User: The target is a DUF5615 domain-containing protein from Acidimicrobiaceae.

Target sequence: MKLLLDENLSRRMLGILEPYFPESSHVSFVGLEGAKDTEIWSFAGESNFVIVTRDSDFSELAALHGPPPKVIVLQISNCRWRDMASPIIKKHSNHSGPSTT

Starting antibody Fv, numbered sequentially along each chain: VH: EVQLQESGPSLVKPSQTLSLTCSVTGDSVTKNLWSWIRKFPGNKLEYMGYINFLARTAYHPSLKSRISITRDTSKNQYYLQLNSVTTEDTATYYCARGKGEYWGQGTSVTVSS VL: DIVLTQSPATLSVTPGDSVSLSCRASQSVEVALHWYQQKSHESPRLLIKYATNLNSGIPSRFSGSGSGTDFTLSINSVETEDFGMYFCQQIYTKISTFGGGTKLEIK

A model of the two together, with the target as the first chain:
């Protein structure tokens, strides 16, 4: 599975995440900086990305339209970027199906 | 497997327009971001610009007045057009997926009288 | 514009030597830096992603380090197939830039 980090997540997370999730990227690296959430949703679904976000708006899109794409919502506030990568890696290591819809 | 193949003229006269095609297999030009990159004599690489899956483009500021990147989704191709070429545009031109994850073979273009 | 300065411009070594190639950015690019090898008559090959991550299929004698403005590509025990050009690329800005390259050549 490959991750697409939303605009409000640090690009530095890719240094830690990419070895666990090859071909993961950030919206700024695929020309989606400033794109509407619906545009990011459509891209992720077509390109087989899992959206990683701090924002409930993608959860609402998932509830309305269903997967794909899957969404991981990070509910950890005021964290440094290193602290946000660890839960994503831990969840992958547990290997227990989709993380959100 | 993703493959990219450049095609177009190997010789263009000064003041003419250089037109190149990138043919993509194993992926769709409607997905991802697609780039044009060139290598000058002397091994200098220049990132020329991209077209993304929304057909939004971005161009190197020095080329902005004379470059155009477009696509044809039915042919799964994207294109470079560079107007008003000079001998300084002599280079090997590459198409690439993303900003350089996969590269085409490159096509050598000489601008000469 | 973010300028990437690679040094040295040319590095002459014998097979078996270990080498380090430098890439310095004019401003921070965080970890958004890639390393490429280009041999004669070939397309560039992605070696290292995001400053430190070895690309799939690349031999483990290649490694990358650094963040921010100072980056290093290391080749542990150079093999004859490693001679060629090495480029760094920043993908931090919308329009990417490349370093001027380091030529790795046989002594």
């Amino acid at each position: 599975m490959k991750l697409l980090l939303d605009e409000n997540l640090s690009r530095r997370m890719l240094g830690i995440l990419e070895p666990y999730f090859p071909e993961s990227s950030h919206v700024s690296f695929v020309g989606l900086e400033g794109a509407k959430d619906t545009e990011i949703w459509s891209f992720a679904g077509e390109s087989n990305f899992v959206i990683v976000t701090r924002d409930s708006d993608f959860s609402e899109l998932a509830a309305l339209h269903g997967p794909p794409p899957k969404v991981i919502v990070l509910q950890i506030s005021n964290c440094r970027w290193r602290d946000m990568a660890s839960p994503i890696i831990k969840k992958h290591s547990n290997h227990s199906g989709p993380s959100t819809t | 497997e993703v493959q990219l193949q450049e095609s177009g003229p190997s010789l263009v006269k000064p003041s003419q327009t250089l037109s190149l095609t990138c043919s993509v297999t194993g992926d769709s030009v409607t997905k991802n971001l697609w780039s044009w990159i060139r290598k000058f004599p002397g091994n200098k690489l220049e990132y020329m610009g991209y077209i993304n899956f929304l057909a939004r483009t971005a161009y190197h500021p020095s080329l902005k007045s004379r470059i155009s990147i477009t696509r044809d989704t039915s042919k799964n191709q994207y294109y470079l057009q560079l107007n008003s070429v000079t001998t300084e545009d002599t280079a090997t031109y590459y198409c690439a997926r993303g900003k350089g994850e996969y590269w085409g073979q490159g096509t050598s273009v000489t601008v000469s009288s | 514009d973010i300028v990437l300065t690679q040094s040295p411009a040319t590095l002459s070594v014998t097979p078996g030597d270990s080498v380090s190639l430098s890439c310095r950015a004019s401003q921070s690019v965080e970890v958004a830096l890639h390393w490429y090898q280009q041999k004669s008559h070939e397309s560039p090959r992605l070696l290292i992603k995001y400053a430190t991550n070895l690309n799939s299929g690349i031999p483990s004698r290649f490694s990358g380090s650094g963040s921010g403005t100072d980056f290093t590509l290391s080749i542990n025990s150079v093999e004859t197939e490693d001679f060629g050009m090495y480029f760094c690329q920043q993908i931090y800005t919308k329009i990417s830039t490349f370093g001027g390259g380091t030529k790795l050549e046989i002594k």

Expert: Every structure and outcome here is a model's prediction, and none is an experimental measurement.

User: How would you characterise the impact of VL K49N on the bound state?

Expert: It is predicted to be destabilised. This framework substitution replaces a long, positive side chain with a short, neutral one. Neither version can be placed reliably on the target, so contacts cannot explain the drop. The starting design remains the current lead.

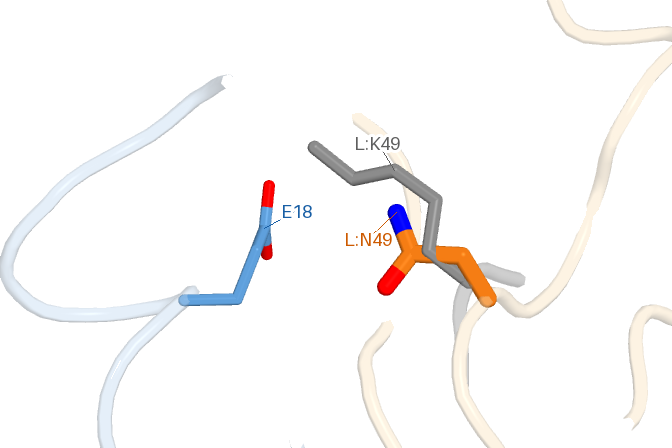
VL K49N near target Glu18, with the old side chain gray, the new one orange and target residues blue. Here and below, any dashes link polar atoms that lie close in one sampled model; a bond that most other predictions lack is treated as absent in the text.

User: Is VL V31I likely to strengthen binding?

Expert: Yes, the predicted gain is large. With Val31 in CDR-L1, the antibody has no dependable placement. With Ile31 it settles, and the new side chain lies against the target's helical Arg11 and Arg12. The extra carbon may help it reach their nonpolar stems. This variant becomes the current lead.

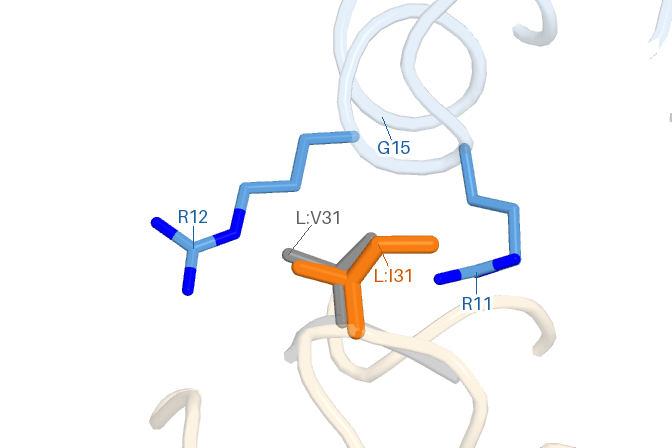
VL V31I with target Arg11, Arg12 and Gly15.

User: Is it true that VH L54R/VL Y50M would leave binding unaffected?

Expert: No, predicted binding drops sharply. In the current lead, VH Leu54 in CDR-H2 rests on target Glu39, while VL Tyr50 in CDR-L2 covers target Leu14, Glu18 and Phe29. The variant has no reliable pose. Arginine adds bulk and charge, and methionine gives up a flat ring, but their effects cannot be separated here.

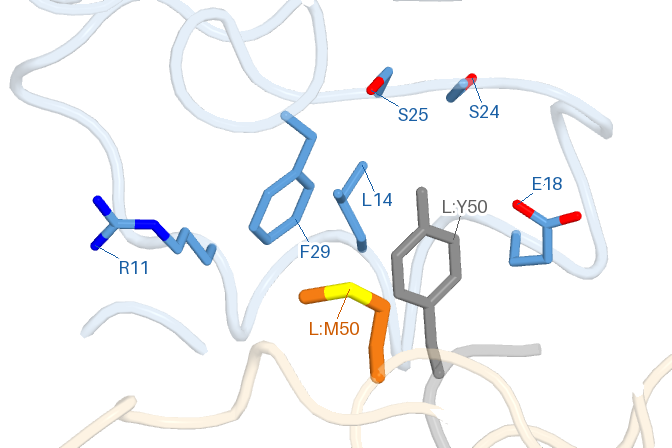
VL Y50M with target Arg11, Leu14, Glu18, Ser24, Ser25 and Phe29.

User: Does VH Y50G/N52D enhance binding?

Expert: No, it greatly reduces predicted binding. Both CDR-H2 residues meet the target's loop residue Gly31: Tyr50 grazes it, and Asn52 hydrogen-bonds to its backbone. With the ring removed and the amide turned into an acid, the model cannot settle on a complex. Either substitution could be responsible.

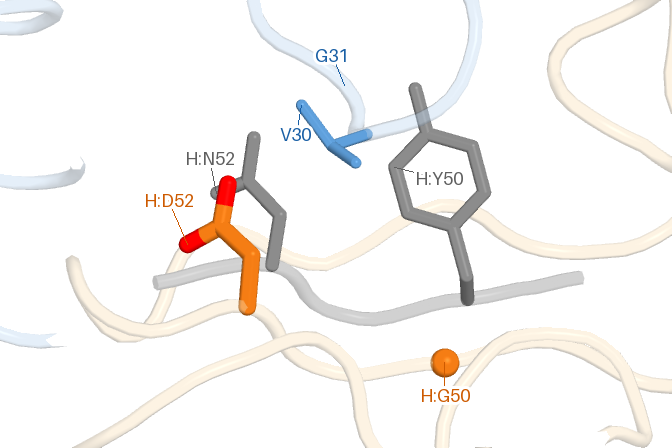
VH Y50G/N52D with target Val30 and Gly31.

User: True or false: VL Y50D would outperform the current lead.

Expert: False, it is predicted to underperform badly, with no trustworthy pose. Aspartate is probably too short to cover target Leu14 and Phe29 as tyrosine does, and it brings negative charge toward Glu18. That suggests this patch prefers a broad, uncharged side chain.

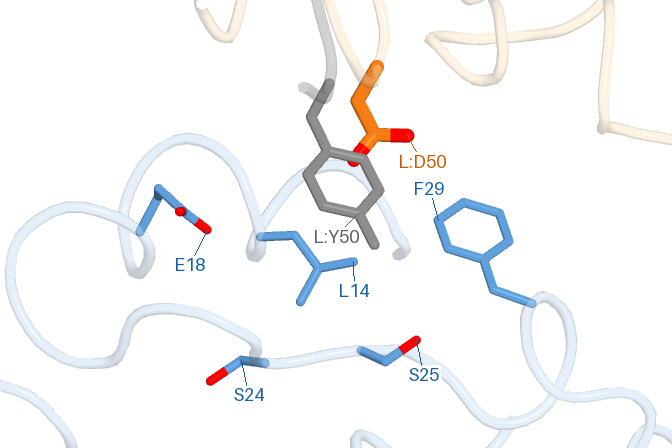
VL Y50D with target Leu14, Glu18, Ser24, Ser25 and Phe29.

User: What does VL I91R do to the bound state?

Expert: The prediction is a strong destabilisation. Ile91 in CDR-L3 presses against target Phe29, and with arginine the complex is no longer well defined. Burying a charge in place of that hydrophobic contact is probably costly.

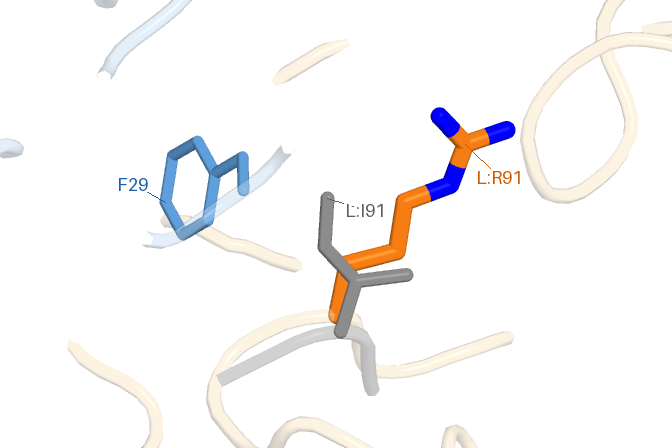
VL I91R with target Phe29.

User: Is VH N52D alone likely to strengthen binding?

Expert: No, it is expected to weaken it greatly. The pose becomes unreliable even with VH Tyr50 intact. Asparagine can donate a hydrogen bond to a backbone carbonyl and aspartate cannot, which may explain the failure at target Gly31. This substitution suffices for a loss like the earlier pair's, though that does not show VH Y50G is harmless.

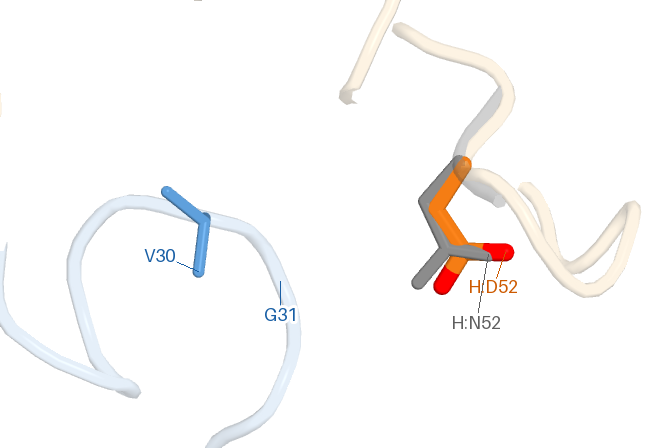
VH N52D with target Val30 and Gly31.

User: Would VL Y92P leave binding unaffected?

Expert: No, predicted binding falls. Tyr92 in CDR-L3 lies against target Arg11, whereas proline only brushes Arg11, Ser28 and Phe29. VL Ile31 loses its contact with Arg11 too. VH Arg97 gains a salt bridge to target Glu23 and VL Lys49 reaches Glu18, but these apparently do not make up for the looser hold on Arg11.

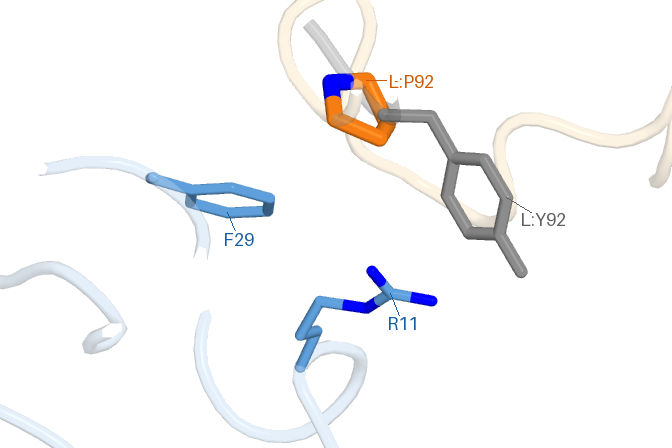
VL Y92P with target Arg11 and Phe29.

User: Does VH R56V enhance binding?

Expert: No, it reduces binding in the prediction. Arg56 in CDR-H2 forms a salt bridge with the target's helical Glu39. Valine, short and uncharged, keeps no lasting contact with the target, so the missing charge pair is the likely cause.

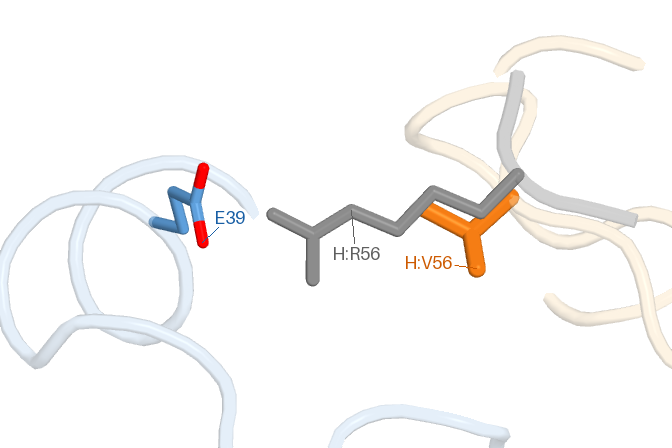
VH R56V with target Glu39.

User: True or false: VL I91A would outperform the current lead.

Expert: False, it is predicted to fall far behind, with no dependable placement. Alanine is nonpolar, but its methyl group probably leaves a gap where isoleucine meets target Phe29. Size seems to matter here as well as hydrophobicity.

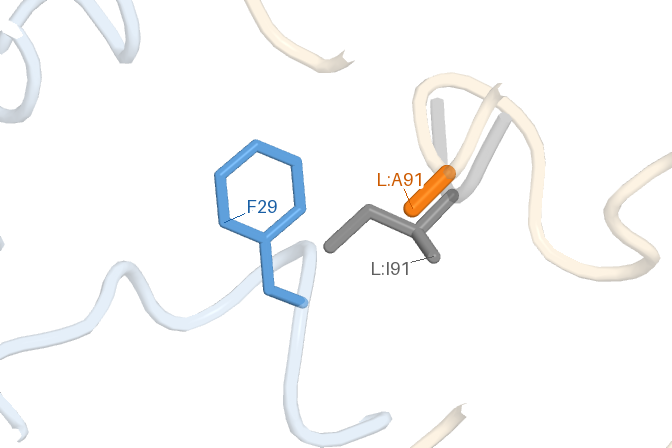
VL I91A with target Phe29.

User: How does VL I91F affect the bound state?

Expert: It is predicted to be stabilised. Phe91 keeps the contact with target Phe29, and a large aromatic ring plausibly fills the space better, consistent with the losses for alanine and arginine. Elsewhere, VH Lys31 now touches target Ser47, VH Arg97 forms a salt bridge with Glu23, and VL Lys49 meets Glu18. The current lead now carries VL V31I/I91F.

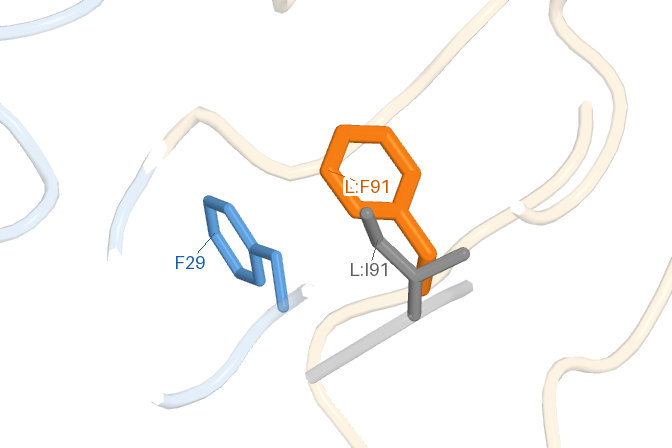
VL I91F with target Phe29.

User: Is VL E30D likely to strengthen binding?

Expert: No, it is expected to weaken it. Glu30 in CDR-L1 forms a salt bridge with target Arg11 while leaning on Arg12. The shorter aspartate contacts only Arg12 and moves its salt bridge there. VH Lys31 also trades packing on target Ser47 for a backbone hydrogen bond. Reaching Arg11 seems to matter beyond simply supplying a negative charge.

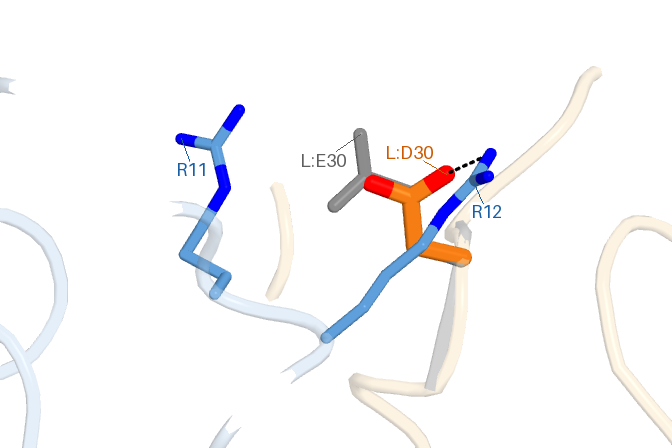
VL E30D with target Arg11 and Arg12.

User: Is it true that VL I31V would leave binding unaffected?

Expert: Yes, predicted binding is essentially unchanged. Valine keeps target Arg12 but lets go of Arg11, and VH Lys31 stops packing against Ser47. Isoleucine's large early benefit thus appears to depend on context, perhaps because VL Phe91 now steadies the complex. The current lead keeps Ile31.

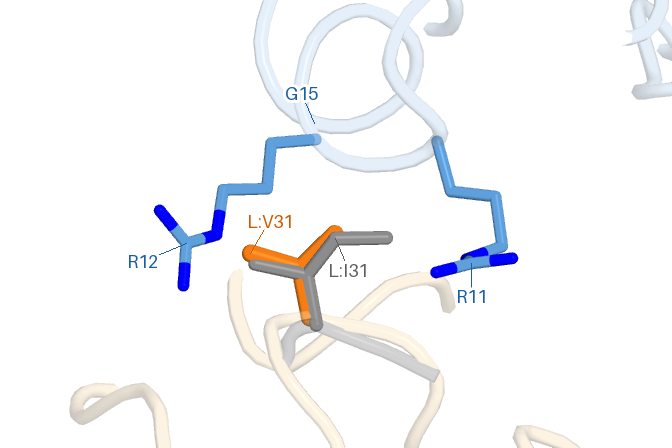
VL I31V with target Arg11, Arg12 and Gly15.

User: Does VH K99Y enhance binding?

Expert: No, predicted binding is about the same. Lys99 in CDR-H3 only skims target Phe29, and tyrosine makes fuller contact. However, VH Lys31 loses its packing on target Ser47 and VL Lys49 its packing on Glu18, which may cancel the gain. Lys99 stays.

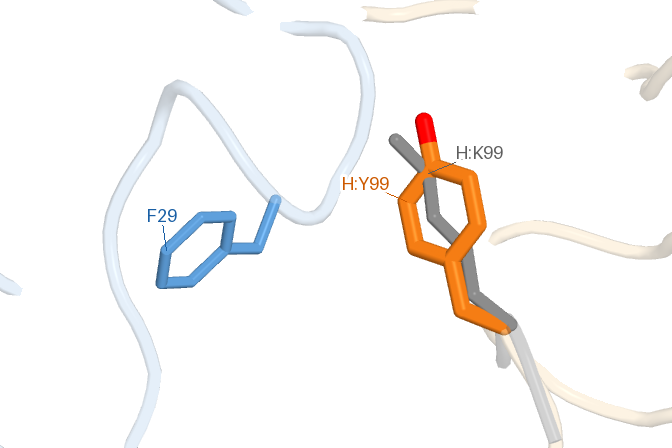
VH K99Y with target Phe29.

User: True or false: VH K31S/A58V would outperform the current lead.

Expert: True, it is predicted to outperform it. Lys31 in CDR-H1 lies against target Glu46 and Ser47 and hydrogen-bonds to the Glu46 backbone. Ser31 instead makes a backbone hydrogen bond to Ser47. VH Phe53 shifts from target Leu32 onto Ser42 and Glu46, and VH Asn52 now packs against Gly31. Position 58 in CDR-H2 has no persistent target contact as either alanine or valine. The smaller serine may make room for Phe53, but neither substitution appears alone, so both are carried forward with the credit undivided.

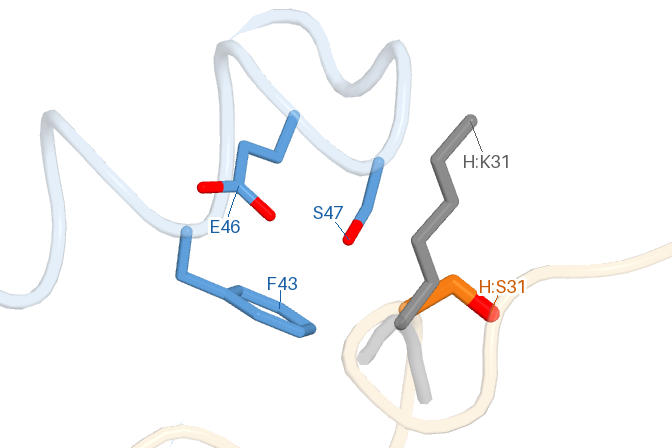
VH K31S with target Phe43, Glu46 and Ser47.

User: Which design comes out best overall?

Expert: The one combining VH K31S/A58V with VL V31I/I91F. It is predicted to bind far better than the start, with a confidently modelled interface.

Its sequences are: VH: EVQLQESGPSLVKPSQTLSLTCSVTGDSVTSNLWSWIRKFPGNKLEYMGYINFLARTVYHPSLKSRISITRDTSKNQYYLQLNSVTTEDTATYYCARGKGEYWGQGTSVTVSS VL: DIVLTQSPATLSVTPGDSVSLSCRASQSVEIALHWYQQKSHESPRLLIKYATNLNSGIPSRFSGSGSGTDFTLSINSVETEDFGMYFCQQFYTKISTFGGGTKLEIK

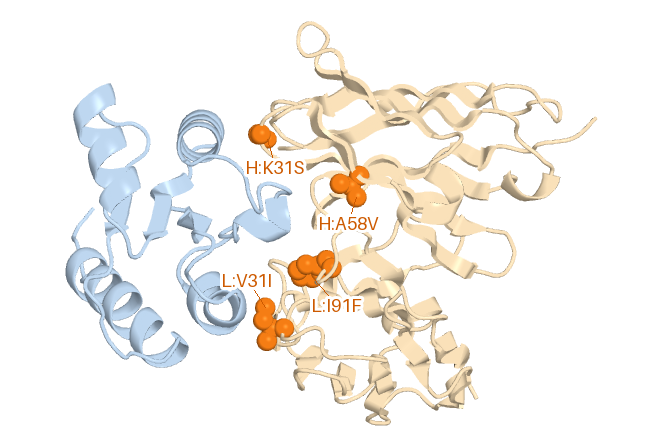
The whole final complex, with the target pale blue, the binder pale orange and side chains that differ from the start as orange spheres.

User: What does this target want from a binder?

Expert: The predictions favor large, uncharged side chains around target Phe29: phenylalanine at VL 91 and tyrosine at VL 50, which also covers Leu14 and Glu18. At target Arg11 and Arg12, they favor the reach of VL Glu30 and the ring of VL Tyr92, with isoleucine at VL 31, although valine does about as well once Phe91 is present.

In VH, they favor the amide of Asn52 at the target's Gly31 backbone, and Ser31 together with Val58. Phe53 and Leu54 cover the target helix from Glu39 to Glu46. Positive residues complement the target's acids, with VH Arg97 at Glu23 and VL Lys49 at Glu18. VH Arg56 is also preferred to valine, though its salt bridge to Glu39 is not among the final contacts.

They disfavor a charged or tiny residue at VL 91, aspartate at VL 30, VL 50 or VH 52, and proline at VL 92. An added contact, as with VH Tyr99, need not improve predicted binding when others are lost.